# Designing a minibinder for an Elizabethkingia acetyltransferase

The target is a GNAT family acetyltransferase from Elizabethkingia, or possibly one domain of it. The site spans several of its strands and the neighbouring loops and helices.

Target sequence: MSIEYHNILPNESRAYRMIRLESLKEFPEAFSANYEESVKIEKLRLEEDIETQMSERFVTGVFIDNELSGICAFVNLGNNTGNILQMYVRKGFLKIQFTIISVQVQGALGEVE

Starting binder, 77 residues: MSEQIKQALKLAKLLILNLRKIRKLFPDKNNEVKFKFKGIVGGIEIEITIKLAKSKDGERLDDVIEELEKAVEEVEQ

In silico complex, binder last:
């Protein structure tokens, strides 16, 4: 059994779609998006971002025997803020809930510690 | 090692890889982060707030990544 971690590549975007939709079906209370609406979308936003190699919106994955089995996404929101979201590992008996995670980068604010 | 811990390790490693990519997007080595974790045994609720700004309550992103990596290594021992 092999376990490997890497950024989800463009040719892996469909695998991302499948596990993302799985997470919404398995844990509807953990995510703000819902399965029934998401499955109707022809291409999810991060699915497209993966295919276009968007640098400021990306997904890291864990692959077990070369099968995508877990994900963690990042979305840059601008204004020195970003979200870590969509964290999910397949076959977990853990209920994992994500709240919006904000990333704020030290900028021109001039704060002093 | 329990299956719950194995899954938590996978999540931690996914997060570490994600944070390392974020670190490359924001190359200022003095960036600081603030983490909040909410956890319920048996059903883990994770809330992570990363604030990369100078503050007296913040930690540097590099230090957070290093702390997470050490914690994973200790659990995997």
């Amino acid at each position: 059994m092999s376990i490997e971690y890497h950024n989800i590549l463009p040719n892996e975007s469909r695998a991302y779609r499948m596990i993302r939709l799985e997470s919404l079906k398995e844990f509807p209370e953990a995510f703000s998006a819902n399965y029934e609406e998401s499955v109707k979308i022809e291409k999810l936003r991060l699915e497209e971002d993966i295919e276009t190699q968007m640098s400021e919106r990306f997904v890291t994955g864990v692959f077990i025997d070369n099968e995508l089995s877990g994900i963690c996404a990042f979305v840059n929101l601008g204004n020195n803020t970003g979200n870590i979201l969509q964290m999910y590992v397949r076959k977990g008996f853990l209920k994992i809930q994500f709240t919006i995670i904000s990333v704020q980068v030290q900028g021109a604010l001039g704060e002093v510690e | 090692m329990s299956e719950q811990i194995k899954q938590a390790l996978k999540l931690a490693k996914l997060l570490i890889l994600n944070l390392r990519k974020i670190r490359k997007l924001f190359p200022d080595k003095n960036n600081e982060v603030k983490f909040k974790f909410k956890g319920i045994v048996g059903g883990i609720e994770i809330e992570i707030t990363i604030k990369l700004a100078k503050s007296k309550d913040g930690e540097r992103l590099d230090d957070v990544i290093e702390e997470l990596e050490k914690a994973v290594e200790e659990v995997e021992q």

All structures and binding effects here are computed estimates that only experiments could confirm. Each variant is made from the working design, the best so far, and compared with it. Swaps always refer to binder residues.

## 1. I22Y+K54G

For binding to the target, I22Y+K54G is predicted to be strongly detrimental. I22, on the first helix, rests against target F74 and I84, while loop residue K54 has no consistent partner. The variant cannot be placed reliably on the target. Tyrosine may be too bulky for this hydrophobic spot, though the glycine could contribute.

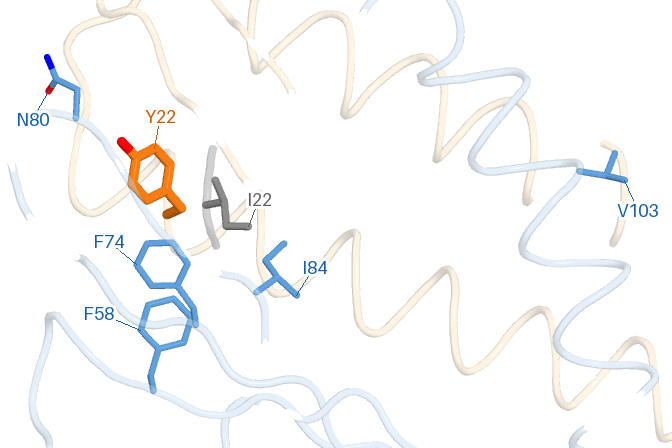
I22Y near target F74 and I84, with the old side chain gray, the new one orange and target residues blue. Each close-up shows one of several predicted models, with close polar atoms joined by dashes; the description keeps to bonds found in a majority of the models.

## 2. L14S

Against the working design, L14S likely loses heavily on predicted binding. L14, on the first helix, lies across target Y5, T60, G61, V62, G70 and I71, with a backbone hydrogen bond to T60. With serine, no convincing complex forms. Target glycines leave room for a large nonpolar side chain, which serine probably cannot replace.

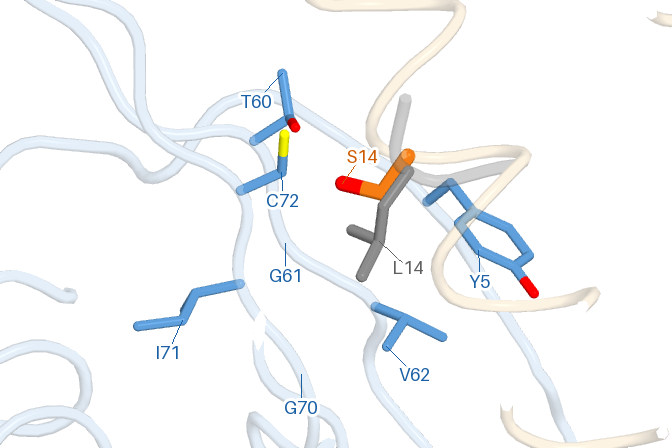
L14S laid onto the earlier pose, among target Y5, T60, G61 and V62.

## 3. K56N

The K56N variant is set against the working design, and its modelled binding is about the same. Neither side chain engages the target consistently from this loop, which probably explains the tie. The swap is not kept.

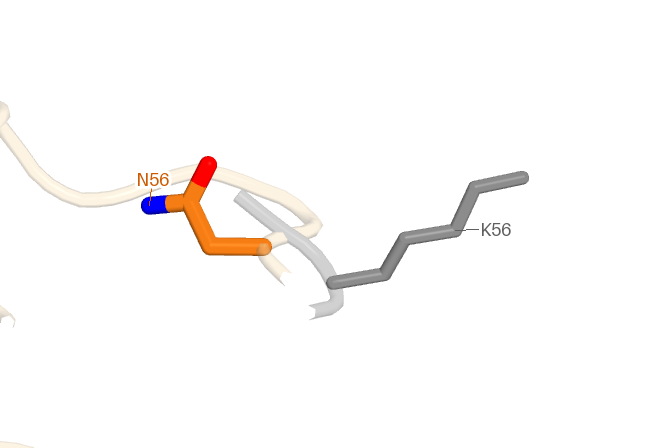
K56N, with the old binder laid onto the new pose and no target residue close enough to draw.

## 4. L15Q+I44K

For predicted binding, L15Q+I44K is severely detrimental. L15, on the first helix, contacts target I84, and loop residue I44 grazes target Q97. The variant has no dependable placement. Both swaps put polar groups in place of hydrocarbon, and either could be responsible.

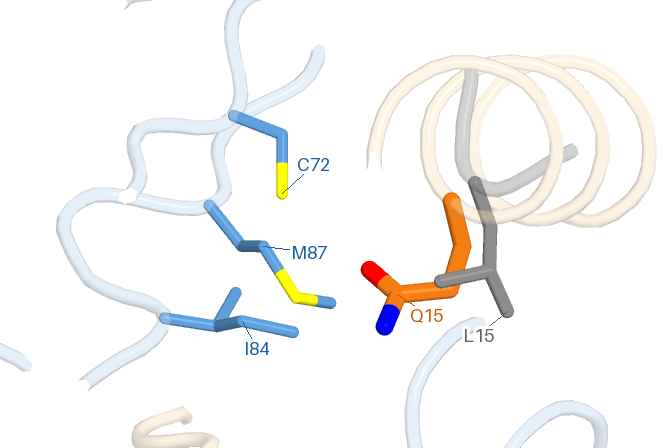
L15Q beside target C72, I84 and M87.

## 5. I50V

Against the working design, I50V likely ties on computed binding. I50, on the second strand, has no regular contact. In a shifted pose, valine meets target I84 and pairs its backbone with target G82, while binder L25 and F26 reach target F58 and F74, respectively. These additions bring no clear gain, and isoleucine stays.

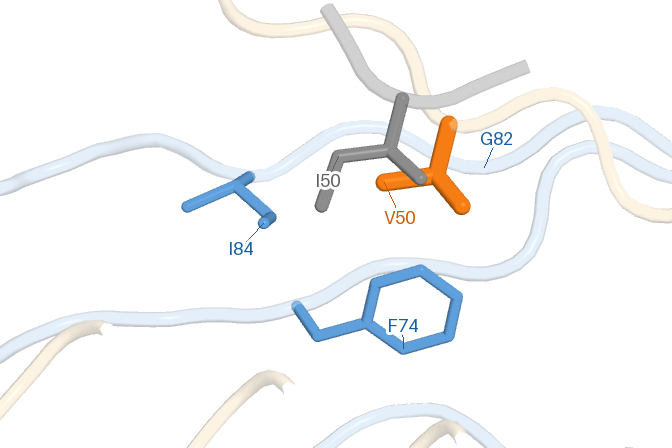
I50V near target F74, G82 and I84, with the old binder laid onto the new pose.

## 6. L15N

Set against the working design, L15N shows inferior predicted binding. The pose moves, and leucine's packing against target I84 gives way to glancing contacts with target C72, I84 and M87. A short polar amide seems poorly suited to these nonpolar neighbours.

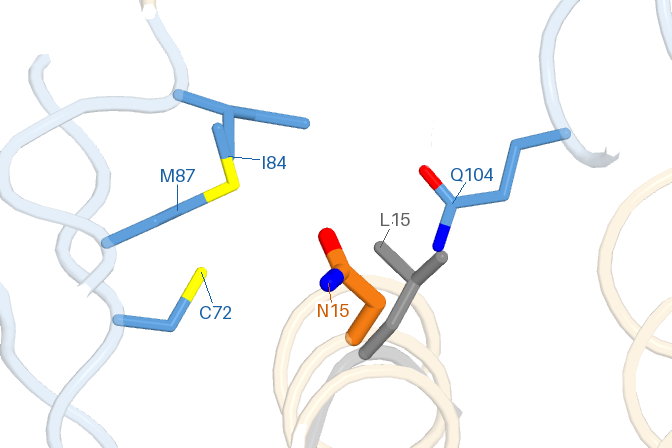
L15N with target C72, I84, M87 and Q104.

## 7. I22S

For binding to the target, I22S is expected to be highly detrimental. Isoleucine's contact with target F74 and I84 gives way to an uncertain complex. Serine is probably too small and polar to cover that pair.

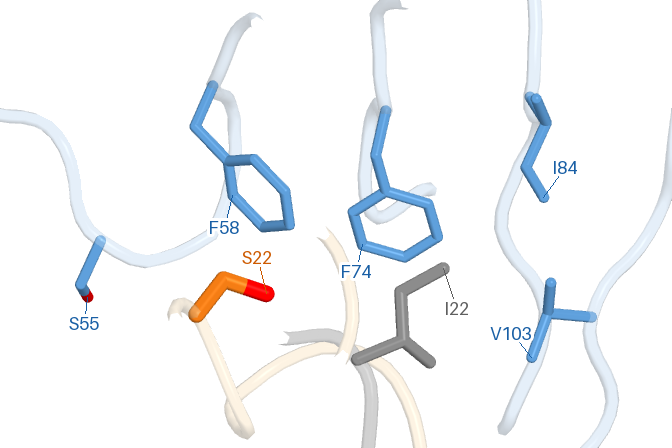
I22S laid onto the earlier pose, near target F58, F74 and I84.

## 8. K21N

Against the working design, K21N likely wins on predicted binding. K21, on the first helix, leans on target N7 and F58. Asparagine keeps the F58 contact and hydrogen-bonds to N7, suggesting that a compact amide fits better than a long charged chain.

The pose also shifts, bringing binder N31, V33 and F35 against target V105, V103 and I101, respectively, so the gain may not be purely local. K21N is carried forward.

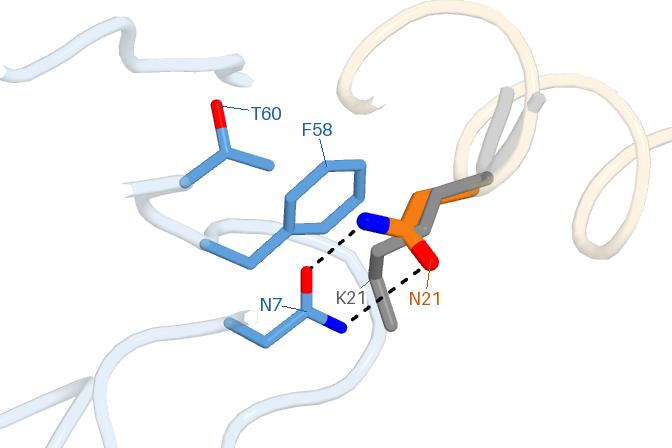
K21N beside target N7, F58 and T60.

## 9. I22Y+L25F

The I22Y+L25F variant is compared with the working design, and its computed binding is far inferior. Beforehand, I22 contacts target F74 and I84, and L25, a helical turn away, contacts target E56 and F74. Afterwards, no trustworthy arrangement emerges. Two new rings may crowd F74. Both variants containing I22Y fare badly, but neither isolates it.

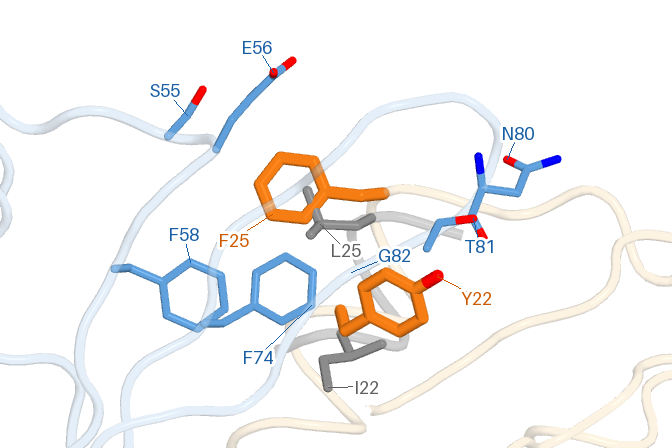
I22Y+L25F near target E56, F58 and F74.

## 10. E47G+I48F

For predicted binding, E47G+I48F is beneficial. Neither second-strand position previously holds a steady contact. In a shifted pose, F48 lies against target I84, M87, F98 and V105 and pairs its backbone with I84, while G47 brushes target I84, M87 and F98.

Binder Q7 and L11 gain target Q97, and binder A8 gains target I100. Binder Q4, L11 and N31 lose target L94, I96 and V105, respectively. The ring plausibly fills a hydrophobic hollow, but removing glutamate's charge may also help, so the credit belongs to the pair. Both swaps join the working design.

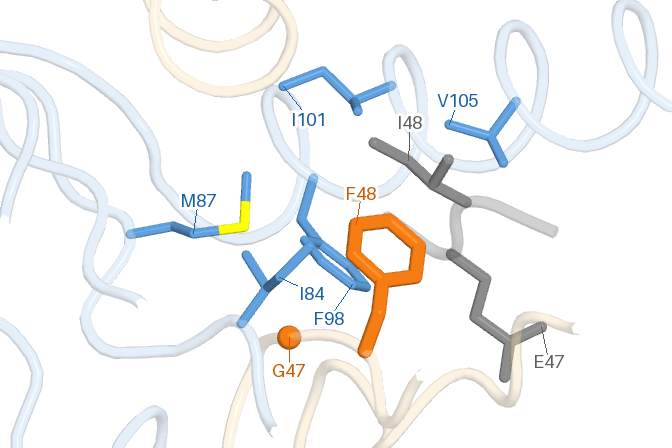
E47G+I48F among target I84, M87, F98 and V105, with the old binder laid onto the new pose.

## 11. L14K+I40N

Against the working design, L14K+I40N likely loses by a wide margin on modelled binding. L14 occupies the patch around target G61 and V62, and loop residue I40 contacts target K95 and F98. The variant finds no reliable fit. Burying a charge at position 14 is a plausible cause, although I40N may add to it.

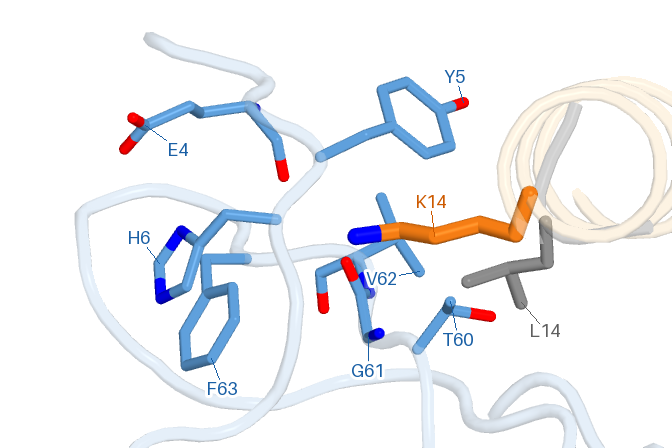
L14K laid onto the earlier pose, near target Y5, T60, G61 and V62.

## 12. E67Q

Set against the working design, E67Q is indistinguishable in predicted binding. E67, on the second helix, sits against target A108, whereas glutamine only skims target A108 and L109. Binder L25, V41 and L68 lose target S55, K95 and A108, respectively, at no evident cost. The charge seems dispensable, but the swap is not adopted.

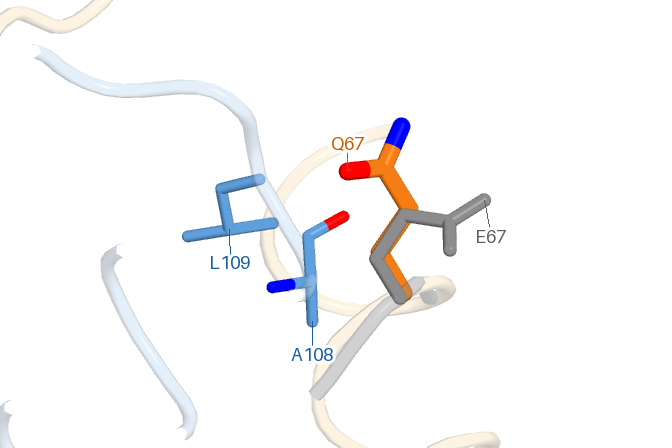
E67Q beside target A108 and L109.

## 13. E59R

For binding to the target, E59R is computed to be beneficial. This loop position keeps its contact with target L109 and adds a hydrogen bond to the backbone of target A108. Arginine can donate to the exposed carbonyls at a helix end, as glutamate cannot, which may explain the gain. Elsewhere, binder Q7 gains target G92 and binder V64 loses target L109. E59R is carried forward.

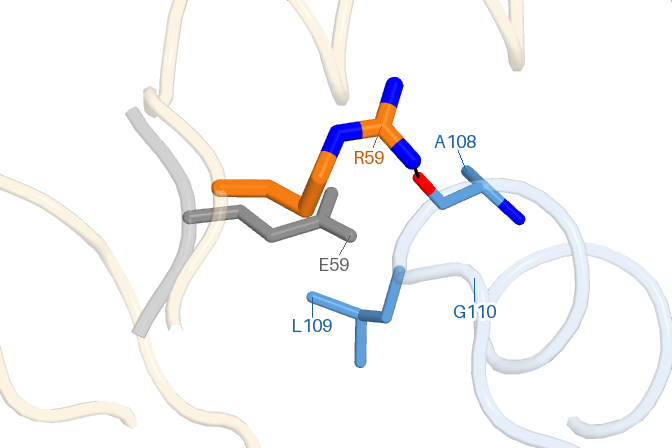
E59R with target A108, L109 and G110.

## 14. I22K

Against the working design, I22K likely loses badly on predicted binding. With lysine replacing the isoleucine that covers target F74 and I84, the binder's placement becomes uncertain. Together with the serine and tyrosine variants, this suggests a need for a medium-sized nonpolar side chain.

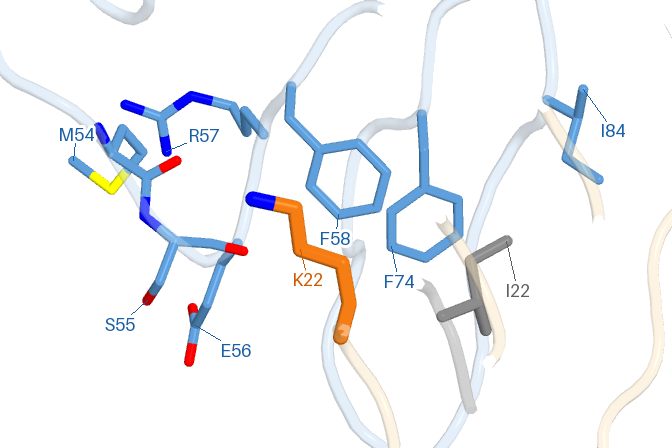
I22K laid onto the earlier pose, near target E56, F58, F74 and I84.

## 15. L14S+L17K

The L14S+L17K variant is set against the working design, and its expected binding is far inferior. Both first-helix leucines contact target Y5 and T60, and L17 also reaches target H6. No credible complex remains. L14S alone is very damaging in an earlier background, so this says little about L17K.

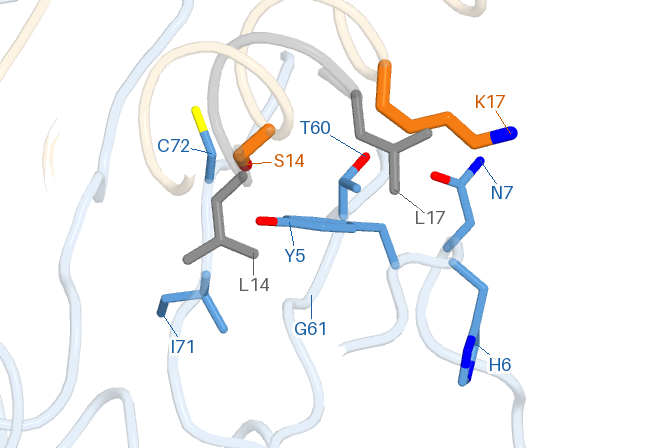
L14S+L17K near target Y5, H6 and T60.

## 16. K38V+I40Y

For predicted binding, K38V+I40Y is detrimental. K38, on the first strand, lightly touches target N83 and F98, while valine has no lasting contact. Position 40 trades a faint contact with target K95 for one with target E29. Binder Q7, F26 and F37 lose target G92, N80 and V105, respectively. This comparison alone cannot separate the swaps.

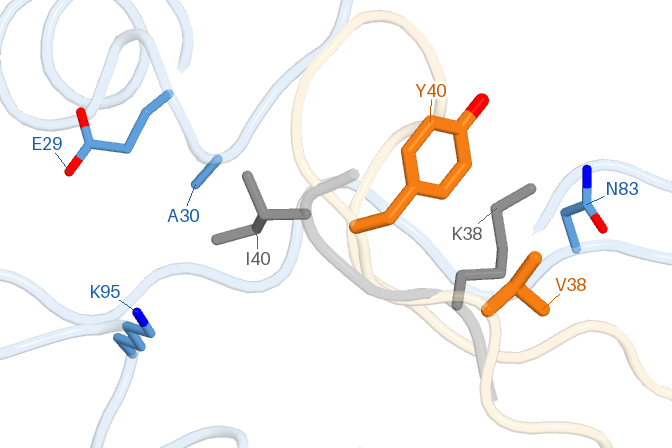
K38V+I40Y with target E29, A30, N83 and K95.

## 17. K38V

Against the working design, K38V likely loses on computed binding. The light contacts with target N83 and F98 again vanish. Binder Q7 and F37 lose target G92 and Q106, respectively, while binder V64 regains target L109. K38V could thus account for the preceding loss, though lysine's marginal contacts do not readily explain why.

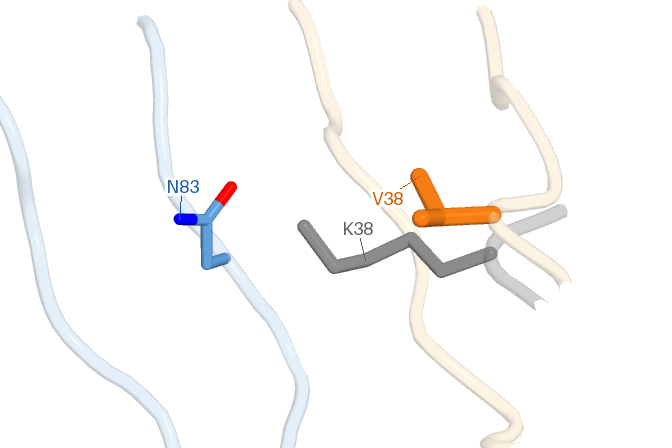
K38V beside target N83.

## The resulting design

The best design is variant 13, which carries K21N+E47G+I48F+E59R. It is predicted to bind far better than the start, with a confidently modelled interface.

Final sequence: MSEQIKQALKLAKLLILNLRNIRKLFPDKNNEVKFKFKGIVGGIEIGFTIKLAKSKDGRRLDDVIEELEKAVEEVEQ

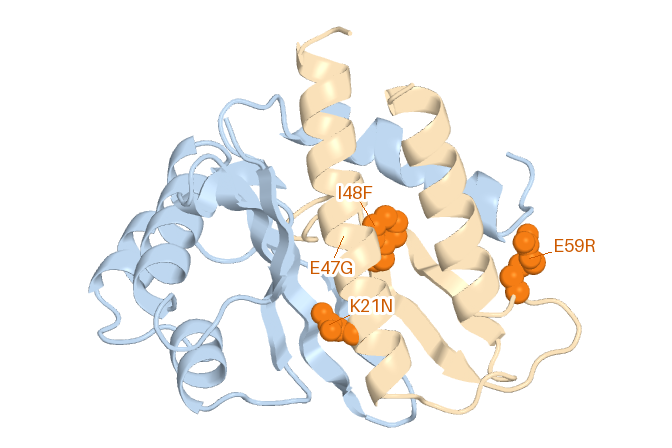
The final complex, with the target pale blue, the binder pale orange and side chains that differ from the start as orange spheres.

## What this target wants

The predictions favor a first helix with an aliphatic face against the target's strands: L14 over target G61 and V62, L15 against target I84, and I22 against target F74 and I84. Binder L11, L17 and L25 extend that face. Beside it, short amides supply hydrogen bonds, from binder N18 to the backbone of target C72 and from binder N21 to target N7.

They also favor a second strand that pairs with the target's backbone, through binder F48 to target I84 and binder I50 to target G82. An aromatic ring at 48, tested only together with glycine at 47, reaches target M87, F98, I101 and V105. At binder position 59, arginine is preferred to glutamate and bonds to the backbone of target A108.

The predictions argue against polar or charged replacements at binder positions 14, 15 and 22, against valine at 38 and, less certainly, against aromatic bulk at 22. The conservative swaps at 50 and 67, and asparagine at 56, make little predicted difference.